# Designing a minibinder against an archaeal methyltransferase domain

How do you hold on to the edge of a β-sheet? Its backbone offers hydrogen bonds to any strand that lines up correctly, but the side chains around it mix greasy, polar and charged groups, and a partner has to suit them all. That was the problem posed by our target, a methyltransferase domain-containing protein from Archaea.

Here is the target: MISKMHIEASDKILDMGAGTGRNVLLMLEYLEKGEVIGLEVGAEMKTQFGENASQYDNLTFRVLRIEQELPFEGAIDKVFISFTLHGFKQKDRINIIENAHRALKTGGKFFILDYNEFDLSKKPAFVGLYLV

And here is the 74-residue starting binder: MKKKKYRIYLEQPIKYKGRVTHVFIAVIVIMTEDQIDEVEDFAEELLKLYFGDDYEPLDPKLNITIEEIPEDEQ

Computed backbone of the complex, before any changes:
């Protein structure tokens, strides 16, 4: 998954919903001068993230809600989200997308890894999606 | 027809509120082989789910890559 991002050694990456930092650690393998900023909401998650990432000086963890206003504007090369966006209400999804666009440099890249599975033989009337 | 799992990667440069962003989405799709032709319509619906109607796709054709997930890795 992370190899498909084509991470460059100087990239500044924002992981919106970093969890315990598993994907962040994989991203760091590609970086030299670049950095990762991981966002999460829980203090317990911050502690686990810090333990997983303690040996990296180019990794920052911040306790922020990704659907609320974020302090990033025009500075990020790649934004990554590795959980289900449609688990948010429509208003919150719009806010998350707006935050990612605002954080990204012009021509920046927005990566979504959706953990849900979609069955094309199912045709839900509501979402237009084929959730399992 | 036997359902299989596929990993779908889709890429689309979009314009949203005057800014260009390159979107990359990876999802798992369960389908039969004869449904592969339906993947483009599914990908368009997925983009609308995530981004709503306020984005402008900049590539007239979605860039879609389809990889079968072997049964022994599921």
């Amino acid at each position: 998954m992370i190899s498909k991002m084509h991470i460059e050694a100087s990239d500044k990456i924002l992981d919106m919903g970093a969890g315990t930092g598993r994907n962040v650690l994989l991203m760091l393998e590609y970086l030299e001068k670049g950095e990762v900023i991981g966002l999460e909401v829980g203090a317990e998650m911050k502690t686990q993230f810090g333990e997983n990432a303690s040996q990296y000086d180019n990794l920052t963890f911040r306790v922020l809600r990704i659907e609320q206003e974020l302090p990033f504007e025009g500075a990020i090369d790649k934004v990554f989200i590795s959980f289900t966006l449609h688990g948010f209400k429509q208003k919150d999804r719009i806010n998350i997308i707006e935050n990612a666009h605002r954080a990204l440099k012009t021509g920046g890249k927005f990566f979504i890894l959706d953990y849900n599975e979609f069955d094309l033989s199912k045709k839900p009337a509501f979402v237009g999606l084929y959730l399992v | 027809m036997k359902k299989k799992k596929y990993r779908i990667y889709l890429e689309q440069p979009i314009k949203y509120k005057g800014r260009v962003t390159h979107v990359f989405i990876a999802v798992i799709v369960i389908m039969t082989e004869d449904q592969i032709d339906e993947v483009e319509d599914f990908a368009e619906e997925l983009l609308k789910l995530y981004f709503g109607d306020d984005y402008e796709p900049l590539d007239p054709k979605l860039n879609i890559t389809i990889e079968e997930i072997p049964e022994d890795e599921q």

The binder laid its second strand along the target from G107 to L120, while its first strand and first helix covered the neighboring surface. Every structure here was computed, and every verdict on binding is a prediction from the modeled interface, not a measurement.

We will compare each design with the working design, meaning the best one up to that point. Replaced residues always belong to the binder, and the partners they touch belong to the target.

## F51Y

Let's begin in the binder's first helix, where F51 rested against target I97 and F110. In the F51Y variant, the predicted hold on the target was stronger. The tyrosine kept I97, exchanged F110 for H101, and hydrogen-bonded to that histidine. Nearby, binder Y16 gained packing against target I97 and E98. A ring tipped with a hydroxyl probably suited this border between nonpolar and polar surface. This became the working design.

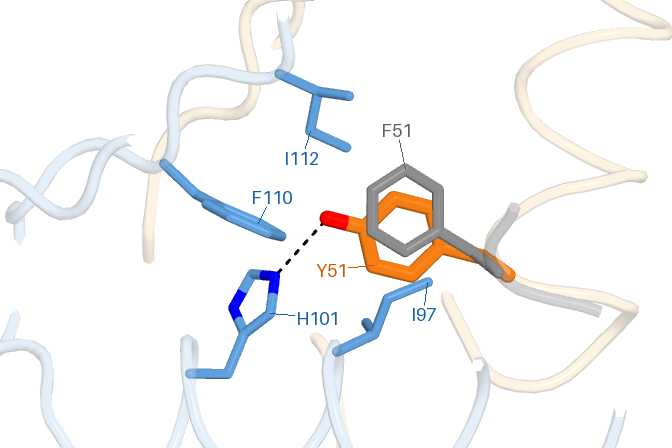
F51Y with target I97, H101, F110 and I112, showing the old side chain in gray, the new one in orange and the target's residues in blue. Throughout, dashed lines are the polar contacts of just the one model drawn; the description keeps to bonds found in a majority of the models.

## L46Y

In the same helix, L46 leaned on target F118. Where L46Y was made, computed affinity was essentially preserved. The tyrosine still met F118 and added packing and a hydrogen bond with D114, but binder F42 and E45 lost target F126, and binder Y50 lost target I112. Gains and losses may have canceled, and we kept leucine.

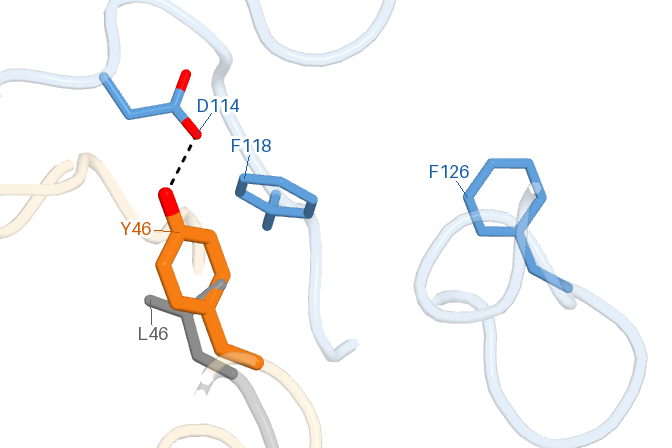
L46Y beside target D114, F118 and F126.

## Y51A

Now back to Y51, which packed against target I97 and H101 and hydrogen-bonded to the latter. Relative to the working design, Y51A was predicted to be detrimental to binding. Alanine hardly reached either partner, and binder Y16 lost I97 too. A methyl group was presumably too small to fill this space, so tyrosine stayed.

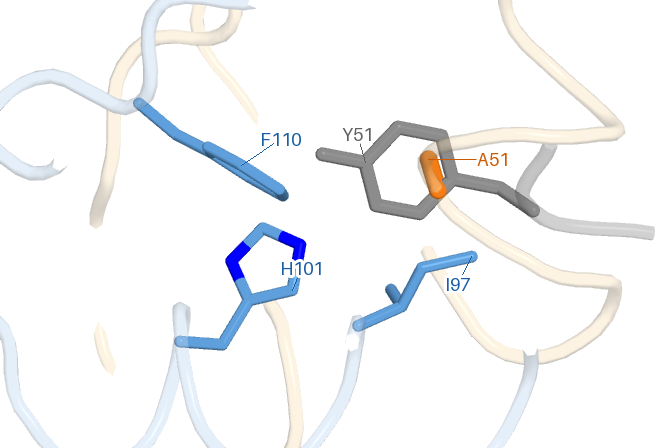
Y51A with target I97, H101 and F110.

## V27P+Y50K

V27, in the binder's second strand, touched target D114 and F118. Helical Y50 lay against F83, L85 and I112 and hydrogen-bonded to D114. V27P+Y50K was expected to weaken binding severely. Proline retained only F118, while lysine made a salt bridge with D114 but gave up the ring's nonpolar contacts. Either lost packing or a proline within a strand could have been responsible, and this design alone could not say which. We kept neither.

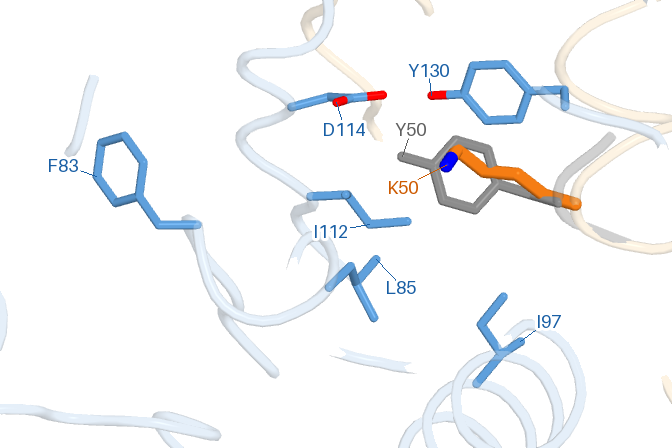
Y50K among target F83, L85, I97, I112, D114 and Y130.

## E11Q

On the binder's first strand, E11 formed a salt bridge with target K109. In the E11Q variant, the modeled hold was about the same. Glutamine found no lasting partner, which suggests the bridge had been worth little, as is common when water competes for both charges. The working design stood.

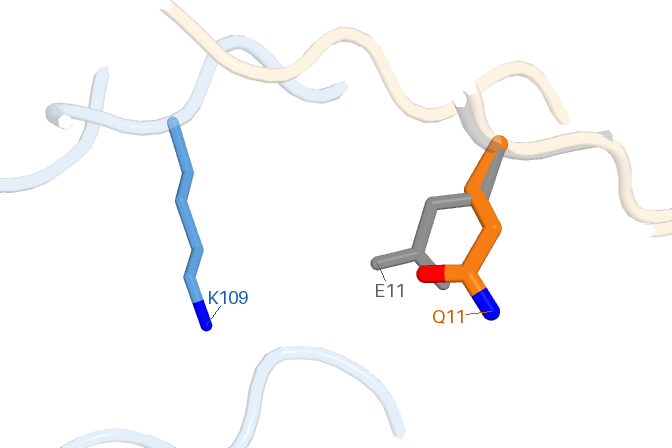
E11Q near target K109.

## Y9Q+T21S

Y9, in the first strand, packed against target K4. T21, in the second, hydrogen-bonded to H101 and touched L104. Where Y9Q+T21S was made, predicted affinity climbed. Glutamine only grazed M1 and K4, and serine kept the H101 bond without the L104 contact. Notice that the binder shed packing here, so the contacts do not explain the gain, and we cannot credit either replacement separately. Both entered the working design.

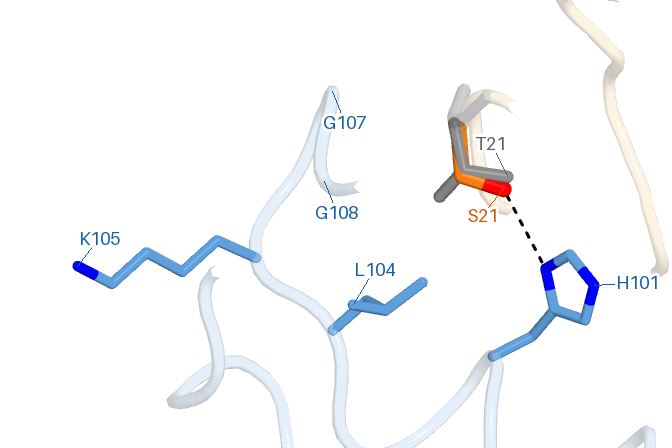
T21S with target H101, L104, K105, G107 and G108.

## I25E+L49V

I25, in the second strand, sat against target I112, and helical L49 touched L85 and Y130. Compared with the working design, I25E+L49V was likely detrimental to binding. Glutamate still reached I112 but brought its negative charge close to D114. Valine exchanged both of leucine's partners for L131, and binder Y50 lost target F83. Repulsion, poorer packing or both may have been the cost, and the pair was dropped.

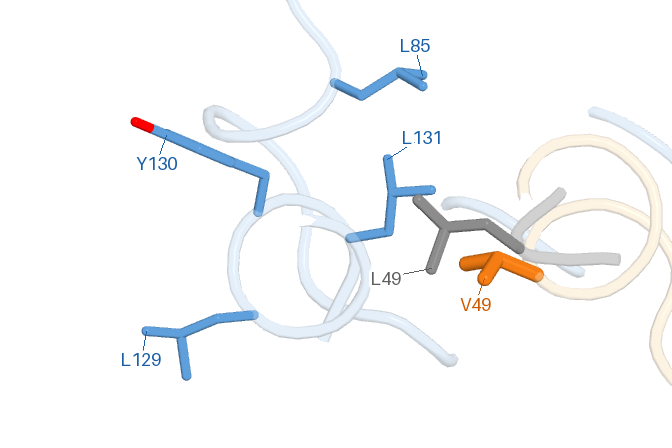
L49V beside target L85, L129, Y130 and L131.

## E38I

E38, in the first helix, made a salt bridge with target K123. E38I was expected to leave binding roughly as it was. Isoleucine packed against L120 instead, and binder Q35 gained packing and a hydrogen bond to that leucine's backbone. This looked like an even trade of a charge pair for other contacts, and we kept glutamate.

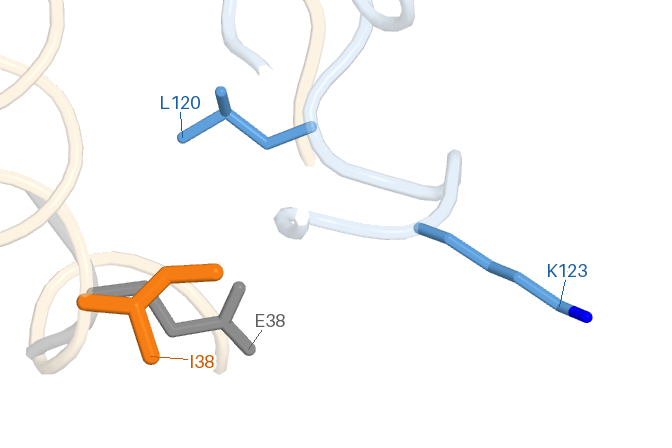
E38I with target L120 and K123.

## R19Y+H22Y

In the second strand, R19 formed a salt bridge with target E73 while lying against the like-charged R102. H22 made backbone hydrogen bonds with G108 and F110 and touched K109. In the R19Y+H22Y variant, the predicted hold was little changed. Y19 packed against H101 and R102, and Y22 reproduced the histidine's contacts. Removing the arginine ended an attraction and a repulsion together, perhaps to no net effect. Neither replacement was carried forward.

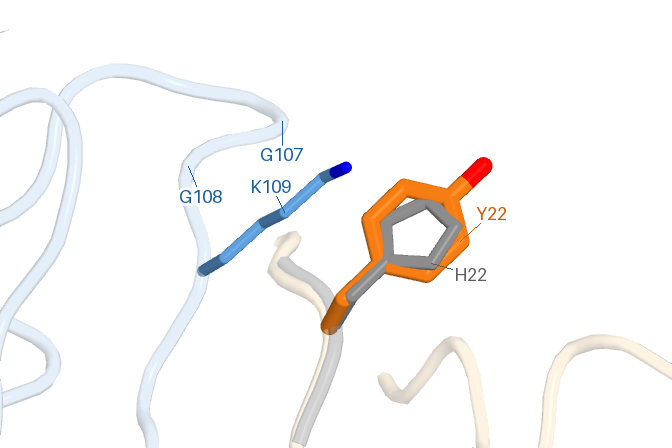
H22Y alongside target G107, G108 and K109.

## R19N

What about changing R19 alone, with its bridge to target E73 and its contact with R102? Where R19N was made, computed affinity was preserved. Asparagine merely brushed H101. With arginine, tyrosine and asparagine all accommodated, this side chain probably contributed little overall. Arginine remained.

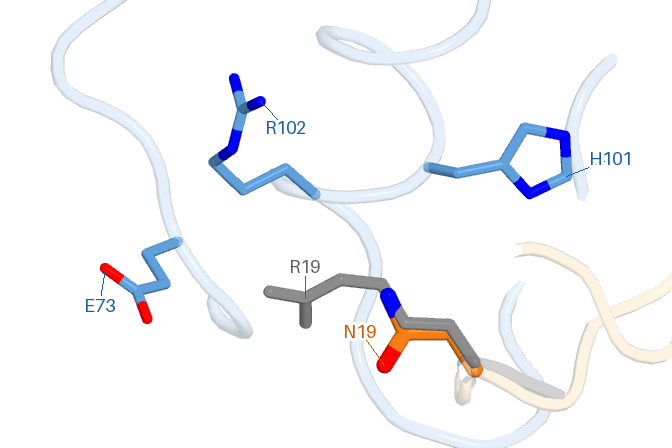
R19N with target E73, H101 and R102.

## Y16N+L46Y

Y16, in the first strand, covered target I97, E98 and H101, while helical L46 touched F118. Against the working design, Y16N+L46Y was predicted to be highly detrimental to binding. Asparagine held on to H101 only, whereas Y46 hydrogen-bonded to D114 and packed against D114, F118 and F126. Recall that L46Y alone had been neutral in an earlier working design. The likelier cause was therefore the loss of the broad ring at position 16. We kept neither.

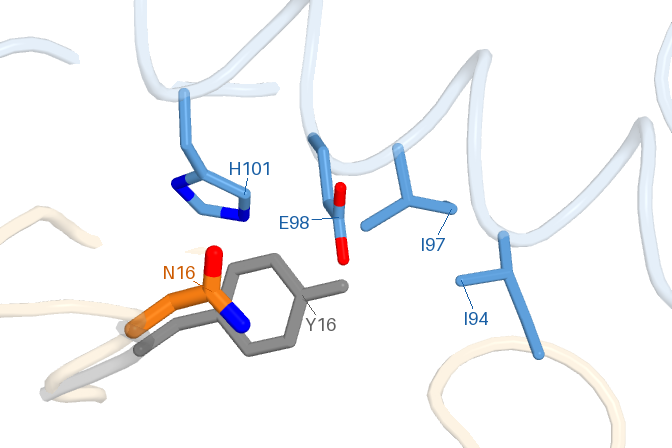
Y16N facing target I94, I97, E98 and H101.

## I25E+I30L

Both positions lay in the second strand, with I25 against target I112, and I30 backbone-bonded to F118 and L120 and touching D119. I25E+I30L was expected to weaken binding. Leucine reproduced the contacts of I30, while E25 again sat close to D114. Both designs carrying I25E had now fallen back, which points to charge repulsion, although that replacement was never made alone. The working design stood.

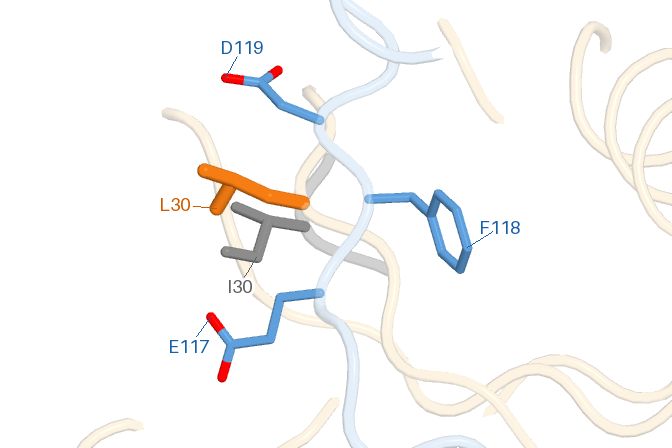
I30L beside target E117, F118 and D119.

## I30F+Y51V

I30 paired with the backbone of target F118 and L120 and touched D119, and Y51 engaged I97 and H101. In the I30F+Y51V variant, the modeled hold was much weaker. Phenylalanine kept those contacts and added E117. Valine scarcely reached I97 or H101, and binder Y16 lost I97, just as with Y51A. The missing tyrosine probably explained part of the drop, though F30 may have contributed. Both replacements were discarded.

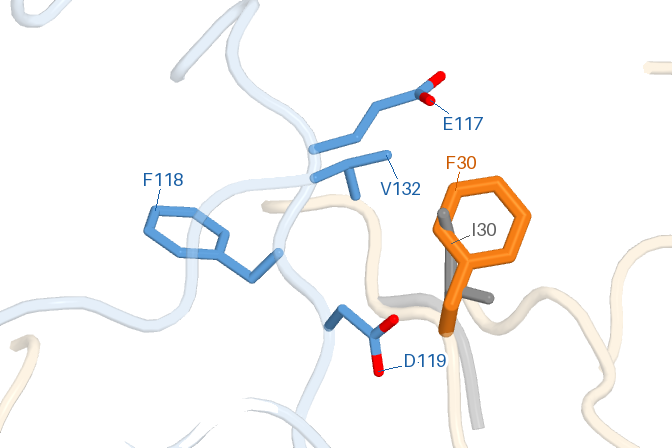
I30F with target E117, F118, D119 and V132.

## Y16P+I28T

Y16 lay across target I97, E98 and H101. In the second strand, I28 touched E117 and made a backbone hydrogen bond with F118. Where Y16P+I28T was made, predicted affinity fell sharply. Proline only skimmed H101, and threonine made glancing contacts from D114 to E117. The whole binder shifted, and its K3 and K5 lost their salt bridges to target D119 and E117. Losing Y16 was again a plausible cause, but so was disturbed strand pairing. We kept neither.

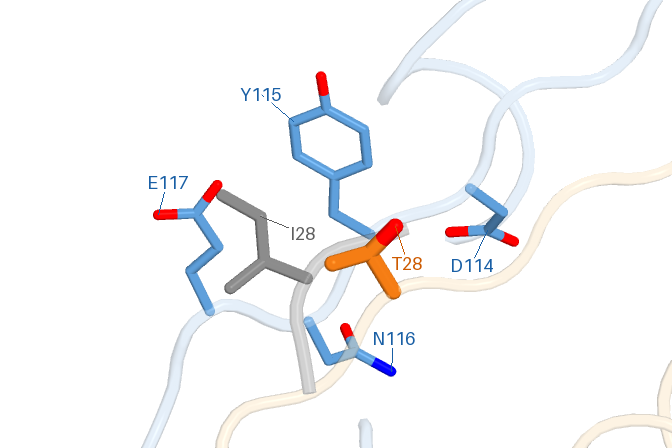
I28T near target D114, Y115, N116 and E117.

## F24Y

F24, in the second strand, packed against target K109 and F111 and backbone-bonded to F110 and I112. Relative to the working design, F24Y was likely neutral for binding. Tyrosine made the same contacts, and its hydroxyl apparently found nothing to add. Phenylalanine stayed.

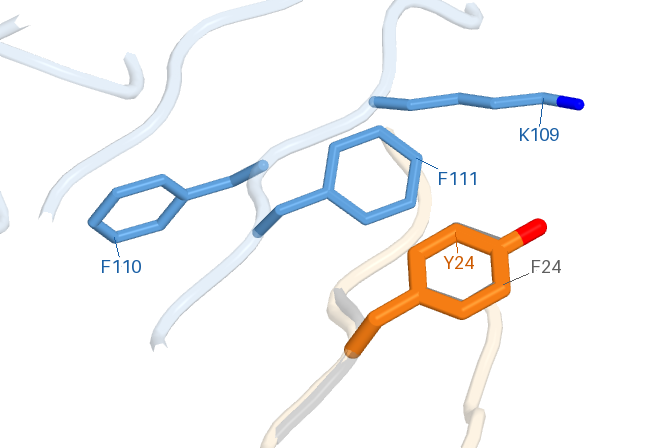
F24Y with target K109, F110 and F111.

## A26N

Further along that strand, A26 touched target M1 and backbone-bonded to I112 and D114. A26N was expected to leave binding much as it was. Asparagine kept all of this and also reached L113. The backbone probably did most of the work here, and we retained alanine.

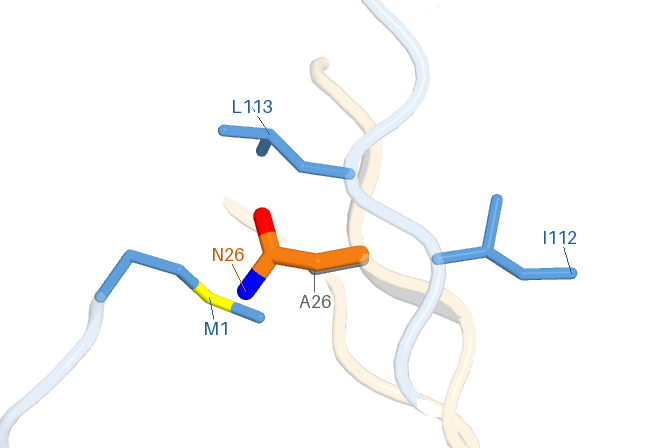
A26N beside target M1, I112 and L113.

## S21I

S21, near the start of the second strand, hydrogen-bonded to target H101. In the S21I variant, the predicted hold was weaker. Isoleucine packed against H101 and L104 but could not supply the hydrogen bond. Binder Y16 also lost target E98, and binder R19 changed partners. Serine and threonine had both made that bond, so a small hydroxyl-bearing side chain seems to have suited this spot better than nonpolar bulk. Serine stayed.

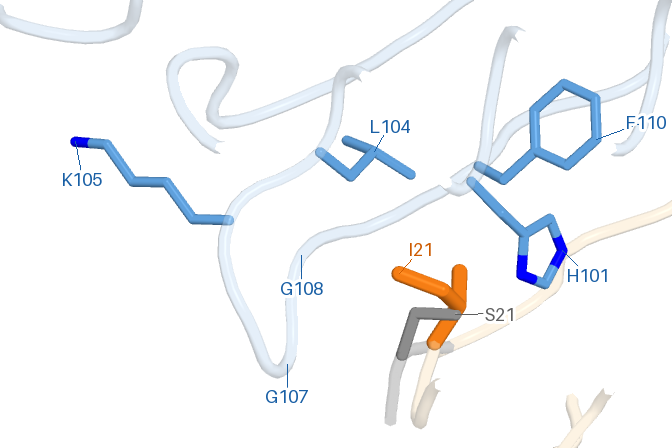
S21I among target H101, L104, K105, G107, G108 and F110.

## V27P

V27 rested against target D114 and F118. Where V27P was made alone, computed affinity was preserved. Proline kept F118, and binder I28 gained a backbone hydrogen bond with target N116. Proline lacks an amide hydrogen, but position 27 had not been using one to bind the target. This suggests that Y50K drove the earlier large loss, although the working design had changed since. We kept valine.

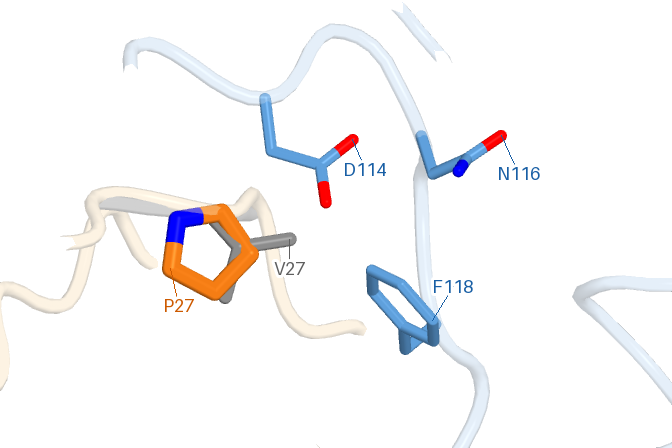
V27P with target D114, N116 and F118.

## The final design

The best design overall carried Y9Q+T21S+F51Y. It was predicted to bind far better than the start, with a confidently modeled interface.

Here is its sequence: MKKKKYRIQLEQPIKYKGRVSHVFIAVIVIMTEDQIDEVEDFAEELLKLYYGDDYEPLDPKLNITIEEIPEDEQ

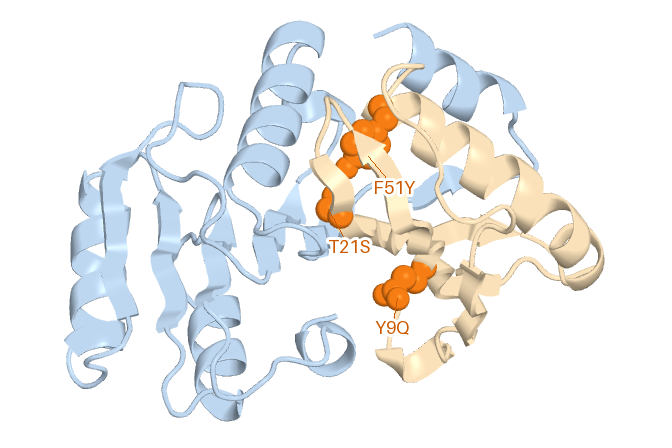
The whole final complex, with the target in pale blue, the binder in pale orange and the side chains that differ from the start as orange spheres.

## What this target wants

So what did the predictions favor? The foundation was a binder strand, from V20 to I30, paired with the target's backbone between G107 and L120. Several of its side chains could vary, including those at 22, 24, 26 and 27.

Around target I97 and H101, the predictions favored large aromatic residues at binder positions 16 and 51, with tyrosine preferred to phenylalanine at 51, and a small hydroxyl-bearing residue at 21. Binder Y50 appeared to be another anchor, covering target F83, L85 and I112 while hydrogen-bonding to D114. The evidence for Y16 and Y50 came from paired replacements, so it is less direct. Binder F42, L46 and L49 extended the nonpolar face, and the salt bridges from binder positions 11, 19 and 38 were each dispensable.

The predictions argued against shrinking the aromatic anchors, putting nonpolar bulk at 21 and, more tentatively, placing a negative charge at 25 beside target D114 or trading the ring at 50 for a salt bridge.